# Side-chain swaps in a minibinder against a Rikenellaceae Zn-ribbon protein

The surface covered by the binder lay mostly on two helices near the target's N-terminus, where leucines, phenylalanines, an isoleucine and a valine formed a hydrophobic strip bordered by charges. The target was a Zn-ribbon-containing, possibly RNA-binding protein from Rikenellaceae, or perhaps one domain of it.

Target sequence: MLMGDLLEEFFKRPYIAAKVAEGKLPDTWREIVGDRAADVTTELRLEKHILYVRIQSSVLRSELFYQREALKEEINRRSGVRLVNAVIIR

Starting binder, 91 residues: DPEIRRGLRELRSLIRAMGKLLATPQARRIYRELRALHGQFAKDDAEEDKLSPEHIEMPKADLRIVIPLLRGYVEELRRAARERAARGEPQ

A model of the two together, with the target as the first chain:
């Protein structure tokens, strides 16, 4: 019996998996959009499966706005759970 | 909540101890997840007045489960490290 296996089973519990994914969200965002966009992201807040993003660059904000569906899909894919149903970029 | 704060302090201490023992992919994976979970529970504790009762009680139950598991895992990792040292292997 290995305690590591028990810990991995603990992390599979839906509530825990979601909490872990939410906790990783700043890292996941940076991995997807790159350091430049992440450095100008001034709000990254998840409420009731809606991700609110504030971008302090009009050029980058426009670029990411048109990618909202792709961003949602990539966040969920990397998170392993359906974390985000919509992305609001402002 | 005092129970959550005690649990978070103990969890952080165990995570730090584990951080010195990351010899396997499993340990590194679990370490990353524990840090994310601790951070999220700490954030929820700091915003306690804004949470529903279920969001407060769930972290208590989860801490009661994860802490004994992590104590056991850290001891397994320590044992493995001692065995590697006894064979003359690096960390």
């Amino acid at each position: 019996m290995l305690m590591g296996d028990l810990l991995e089973e603990f992390f599979k519990r839906p509530y825990i998996a979601a909490k872990v994914a939410e906790g990783k969200l700043p890292d996941t965002w940076r991995e997807i959009v790159g350091d430049r966009a992440a450095d100008v992201t001034t709000e990254l807040r998840l409420e009731k499966h809606i991700l609110y993003v504030r971008i302090q660059s009009s050029v980058l904000r426009s670029e990411l706005f048109y990618q909202r569906e792709a961003l949602k899909e990539e966040i969920n894919r990397r998170s392993g759970v359906r974390l985000v149903n919509a992305v609001i970029i402002r | 909540d005092p129970e959550i704060r005690r649990g978070l302090r103990e969890l952080r201490s165990l995570i730090r101890a584990m951080g010195k023992l990351l010899a396997t992919p499993q340990a590194r994976r679990i370490y990353r997840e524990l840090r994310a979970l601790h951070g999220q529970f700490a954030k929820d504790d700091a915003e306690e007045d804004k949470l529903s009762p279920e969001h407060i009680e769930m972290p208590k139950a989860d801490l009661r489960i994860v802490i004994p598991l992590l104590r056991g895992y850290v001891e397994e990792l320590r044992r493995a490290a001692r065995e590697r040292a006894a064979r003359g292997e690096p960390q």

The binder met this surface with its second and third helices. Nothing was tested at the bench: all structures and outcomes were computed. Each round applied its swaps to the incumbent, the best binder so far. Residues below belong to the binder unless marked as the target's.

## Round 1: Ala36 to Gly, Asp49 to Glu

Of the incumbent and this variant, the better predicted binder was the incumbent. Ala36, in helix 2, had rested on target Val20 and Gly23, which glycine only grazed. Position 49 made no lasting contact either way. Losing a methyl group and loosening the helix may have contributed, but neither swap was tried alone.

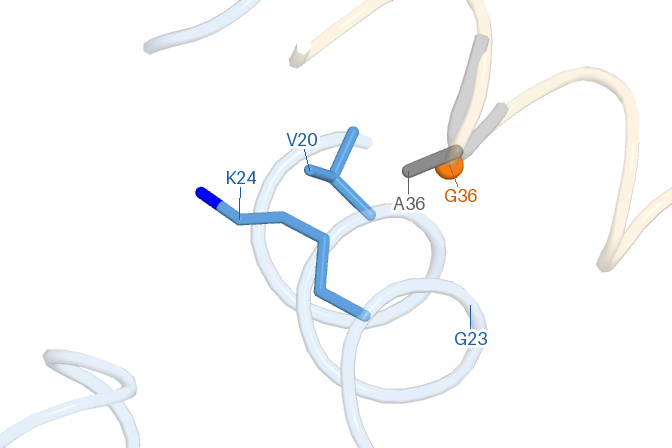
Ala36 to Gly, with the old side chain gray, the new orange, and target Val20, Gly23 and Lys24 blue. These views use one predicted model apiece and draw its polar contacts as dashes; the description keeps to bonds found in a majority of the models.

## Round 2: Leu37 to Val, Met58 to Tyr, Val66 to Ile

With these swaps in place, predicted binding fell sharply. The shorter Val37 kept target Val20 and reached target Phe11, but lost target Ile16 and Lys19. In helix 3, Tyr58 gave up methionine's contact with target Tyr15, while Ile66 added target Phe11. The lost packing probably outweighed the gains.

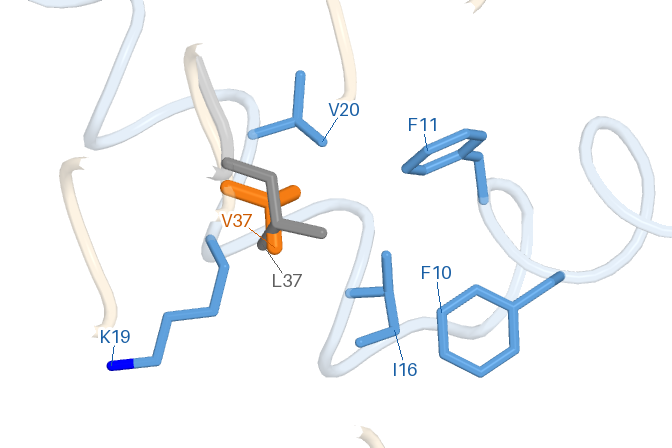
Leu37 to Val, with target Phe10, Phe11, Ile16, Lys19 and Val20.

## Round 3: Ala36 to Gly, Ile65 to Glu

Under this pair, modelled binding was worse. Gly36 again only skimmed the target. Glu65 stayed against target Phe10 and formed a salt bridge with target Arg13, but placing a carboxylate against a hydrophobic ring may have cost more than the bridge returned.

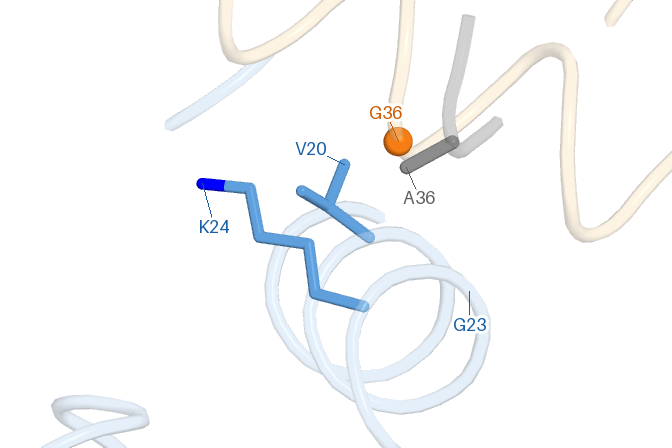
Ala36 to Gly, with target Val20, Gly23 and Lys24.

## Round 4: Gln40 to Ala, His55 to Glu

Incorporating these swaps boosted predicted affinity, and both were carried forward. Ala40 kept glutamine's contact with target Lys19 but dropped target Glu22. His55 had lacked a steady partner, whereas Glu55 paired with target Lys48. Elsewhere, Glu33 gained a bridge to target Lys24. These charge pairs plausibly helped.

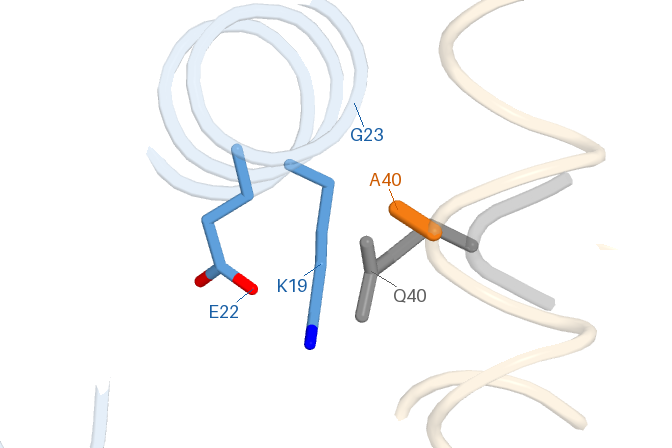
Gln40 to Ala, with target Lys19, Glu22 and Gly23.

## Round 5: Glu33 to Asp, Ala36 to Gly

Neither variant nor incumbent was the clearly better predicted binder, so the incumbent stayed. Asp33 preserved the contacts with target Phe11 and Lys24 and added target Val20. That may have offset the looser fit of Gly36, or glycine itself may have cost little.

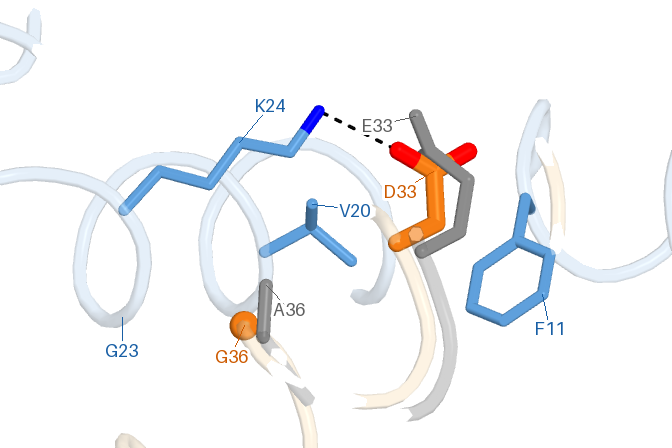
Glu33 to Asp and Ala36 to Gly, with target Phe11, Val20, Gly23 and Lys24.

## Round 6: Leu34 to Pro, Met58 to Arg

With these changes, computed binding dropped steeply, and the binder could not be placed reliably. Leu34 had lain against target Phe11, and Met58 against target Tyr15. Proline lacks the backbone hydrogen a helix needs and probably distorted helix 2, though arginine may also have hurt.

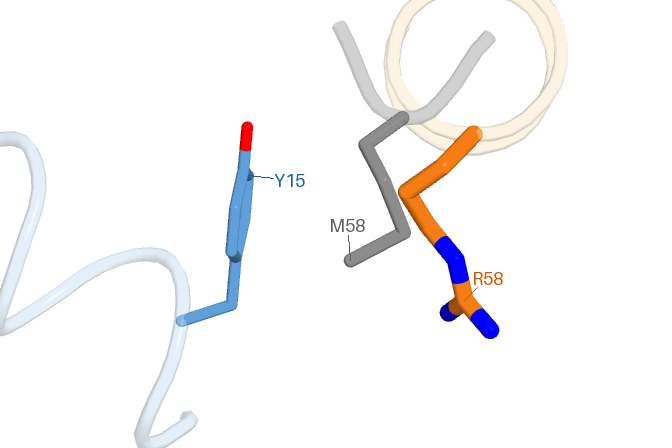
Met58 to Arg near target Tyr15, with the variant laid onto the incumbent's pose.

## Round 7: Ala36 to Leu, Lys50 to Asn, Glu55 to Asp

Predicted binding was worse under these swaps. Leu36 reached the same target residues as alanine, and Asn50 settled against target Glu47. The shorter Asp55 left target Lys48 for target Tyr15 and Lys19, while Glu33 lost its bridge to target Lys24. Losing both charge pairs from round 4 may explain the decline.

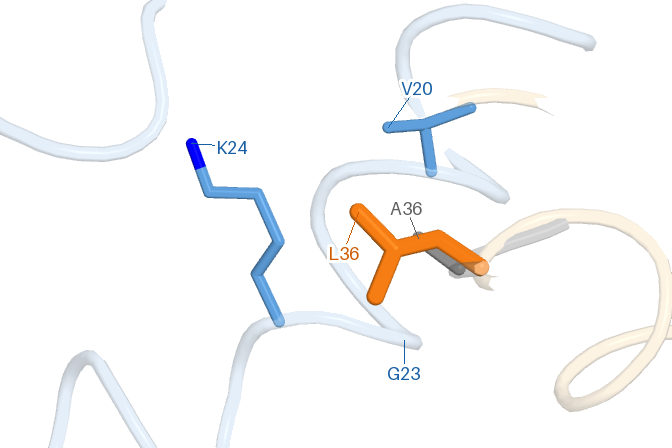
Ala36 to Leu, with target Val20, Gly23 and Lys24.

## Round 8: Arg29 to His, Tyr73 to Gln

Introducing this pair left expected affinity about the same, and neither swap was kept. His29 gave up arginine's salt bridge with target Glu8, suggesting that it was dispensable. Gln73, like tyrosine, lay against target Met3 and Leu7, and it hydrogen-bonded to the backbone of target Gly4.

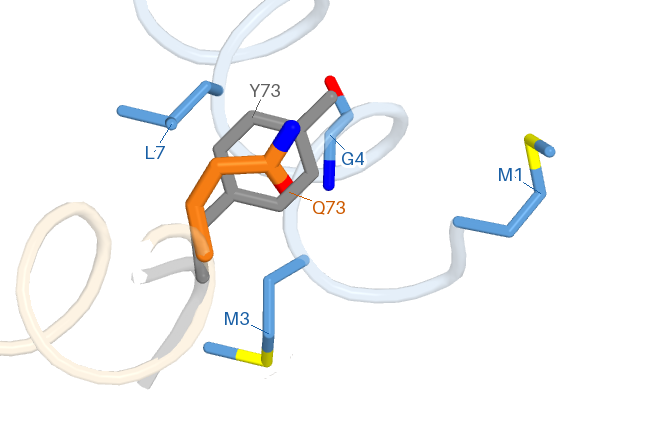
Tyr73 to Gln, with target Met1, Met3, Gly4 and Leu7.

## Round 9: Asp44 to Gln, Leu70 to Tyr

Between the two designs, the incumbent was predicted to bind better. Gln44 removed a negative charge near target Glu22 but reduced the salt bridge with target Lys19 to a hydrogen bond. Tyr70 pressed closer to target Leu7, and Glu33 lost target Lys24. Weaker charge pairing or added bulk could have been responsible.

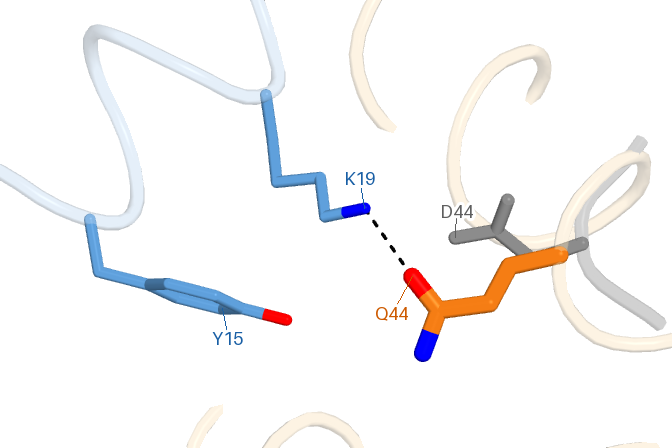
Asp44 to Gln, with target Tyr15 and Lys19.

## Round 10: Leu37 to Asp, Glu55 to Gln

With both in place, predicted binding fell heavily, leaving no dependable model of the complex. Leu37 had nestled among target Phe11, Ile16 and Val20, where burying aspartate would probably be costly. Neutral Gln55 also could not keep a salt bridge to target Lys48.

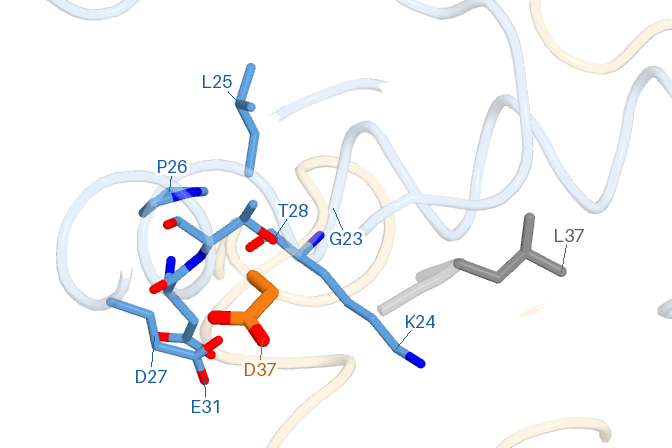
Leu37 to Asp, laid onto the incumbent's pose, with target Gly23 through Thr28 and Glu31.

## Round 11: Ala40 to Gly, Leu70 to Glu

Under these swaps, modelled binding was far worse and the binder's position uncertain. Ala40 had touched target Lys19, while Leu70 had only brushed target Leu7. Such modest contacts did not explain the loss; glycine and a new charge may instead have destabilized the binder's helices.

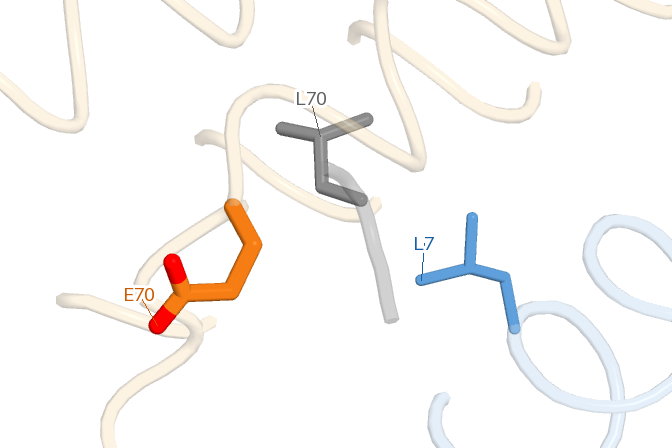
Leu70 to Glu, laid onto the incumbent's pose, with target Leu7.

## Round 12: Gln26 to Tyr, Ala36 to Ser, Phe41 to Glu

Incorporating all three greatly reduced predicted affinity, and no trustworthy arrangement emerged. Gln26 had hydrogen-bonded to target Asp5 and Glu8, which tyrosine might struggle to copy. The other swaps put polar groups where Ala36 had met target Val20 and Phe41 had met target Lys19. Any could have contributed.

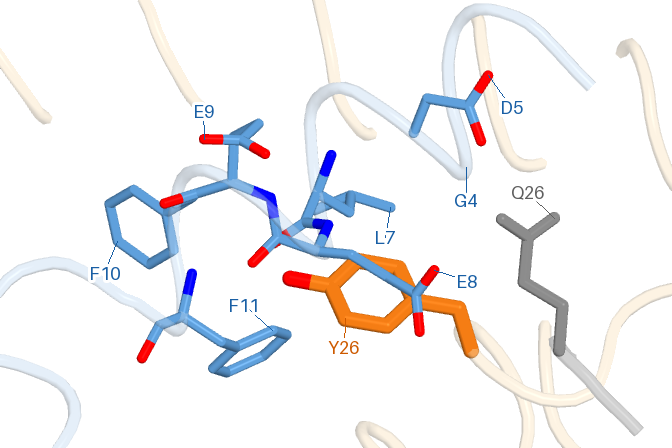
Gln26 to Tyr, laid onto the incumbent's pose, with target Gly4, Asp5 and Leu7 through Phe11.

## Round 13: Glu33 to Asn, Gly39 to Arg

Of the two designs, the variant was the better predicted binder and became the incumbent. Asn33 kept target Phe11, added target Val20 and held target Lys24 by a hydrogen bond instead of a salt bridge. Where glycine had lacked a partner, Arg39 reached target Asp27 and the backbone of target Gly23. Either swap could have supplied the gain.

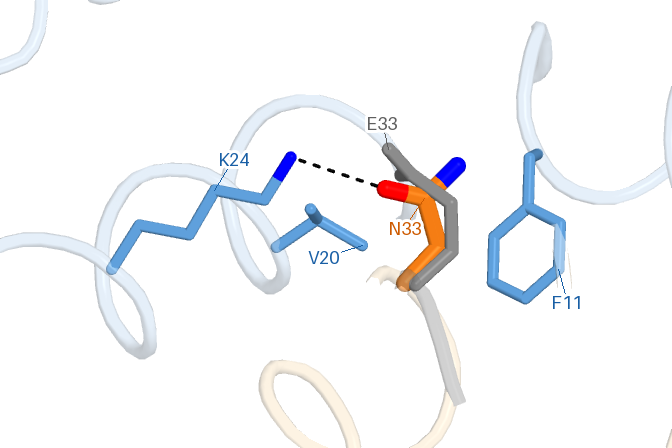
Glu33 to Asn, with target Phe11, Val20 and Lys24.

## Round 14: Ile30 to Phe, Leu37 to Trp

With these aromatics in place, computed binding fell a long way. Both touched more of the target: Phe30 added target Phe11, and Trp37 added target Phe10 and Lys19. Yet Gln26 lost its hold on target Gly4, Asp5 and Glu8, suggesting that the larger rings displaced that end of helix 2.

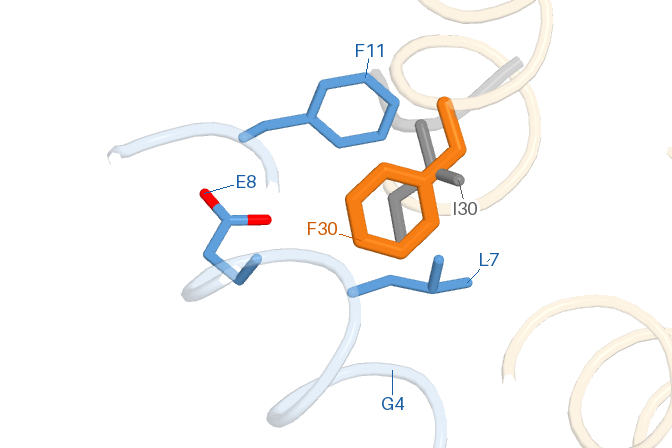
Ile30 to Phe, with target Gly4, Leu7, Glu8 and Phe11.

## Round 15: Phe41 to His, Leu70 to Arg

Predicted binding was much worse under this pair. Phe41 had leaned on target Tyr15 and Lys19, but neither His41 nor Arg70 kept a stable target contact. Neighbouring Leu69 also lost target Leu6. The added polarity may have disturbed both the interface and the binder's own packing.

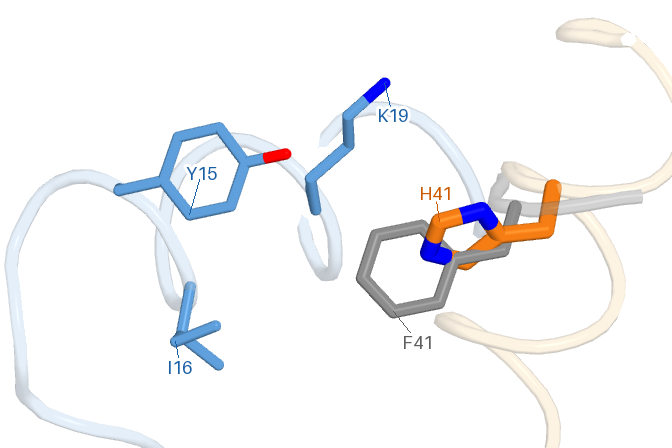
Phe41 to His, with target Tyr15, Ile16 and Lys19.

## Round 16: Arg39 to Lys, Asp62 to Ser, Tyr73 to Phe

Making these swaps raised predicted affinity, and all three were kept. Phe73, lacking tyrosine's hydroxyl, retained target Met3, Gly4 and Leu7 and added target Met1, while Glu76 gained target Leu2. However, Lys39 lost the bridge to target Asp27, and Ser62 lost packing and the bridge to target Arg13. A closer fit at the target's N-terminus may have helped, but the contacts only partly explained the result.

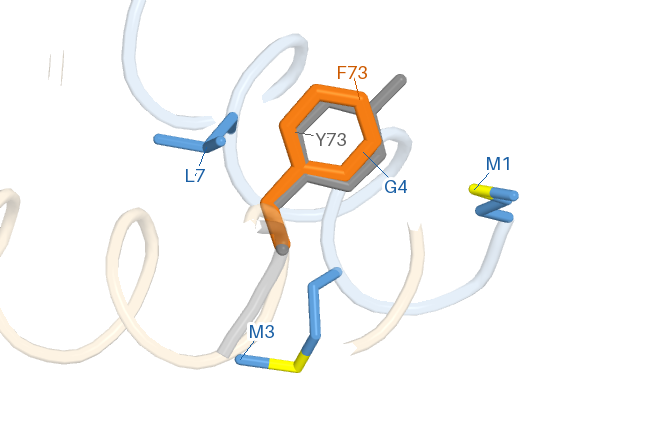
Tyr73 to Phe, with target Met1, Met3, Gly4 and Leu7.

## Round 17: Arg29 to His, Lys50 to Leu

Neither design was predicted to bind clearly better, and the incumbent remained. His29 again lost the bridge to target Glu8. Leu50 gave up a bridge to target Glu47 but also removed a positive charge near target Arg45, effects that may have cancelled.

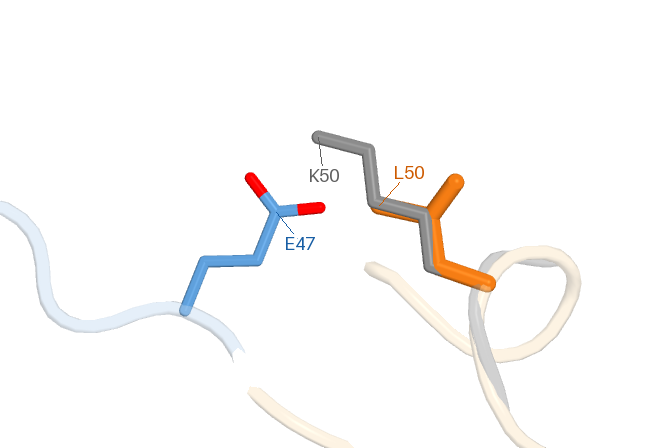
Lys50 to Leu, with target Glu47.

## The resulting design

The best design overall came from round 16: DPEIRRGLRELRSLIRAMGKLLATPQARRIYRNLRALHKAFAKDDAEEDKLSPEEIEMPKASLRIVIPLLRGFVEELRRAARERAARGEPQ

It carried Glu33 to Asn, Gly39 to Lys, Gln40 to Ala, His55 to Glu, Asp62 to Ser and Tyr73 to Phe. Its predicted binding was far better than the start's, and its interface was modelled with confidence.

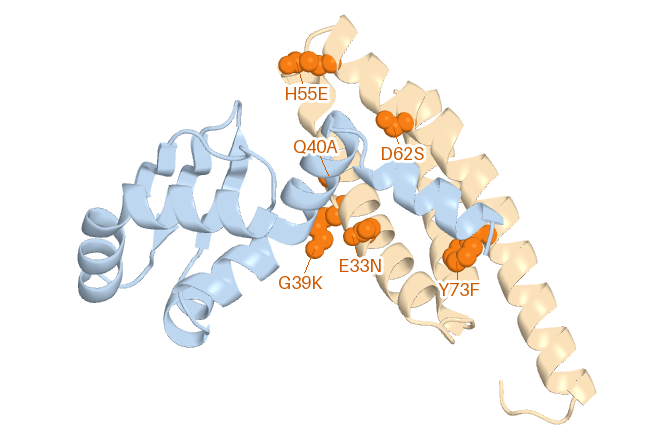
The final complex, with the target pale blue, the binder pale orange, and side chains that differ from the start as orange spheres.

## What this target wanted from a binder

The predictions favored medium-sized hydrophobic side chains along the target's strip from Leu6 to Val20: Ile30, Leu34 and Leu37 in helix 2, and Ile65, Val66 and Leu69 in helix 3. Phe41 and Met58 covered target Tyr15, Phe73 and Glu76 covered the target's N-terminus, and alanine suited positions 36 and 40.

Around that core, the favored designs had amides at 26 and 33 for hydrogen bonds, and acids at 44 and 55 facing target Lys19 and Lys48. Salt bridges from positions 29, 39, 50 and 62 appeared expendable.

The predictions argued against proline at 34, a shorter or charged residue at 37, large rings at 30 and 37 together, and polar or charged replacements for Phe41 and Leu70. Because swaps always came in groups, each single-position preference remained an inference.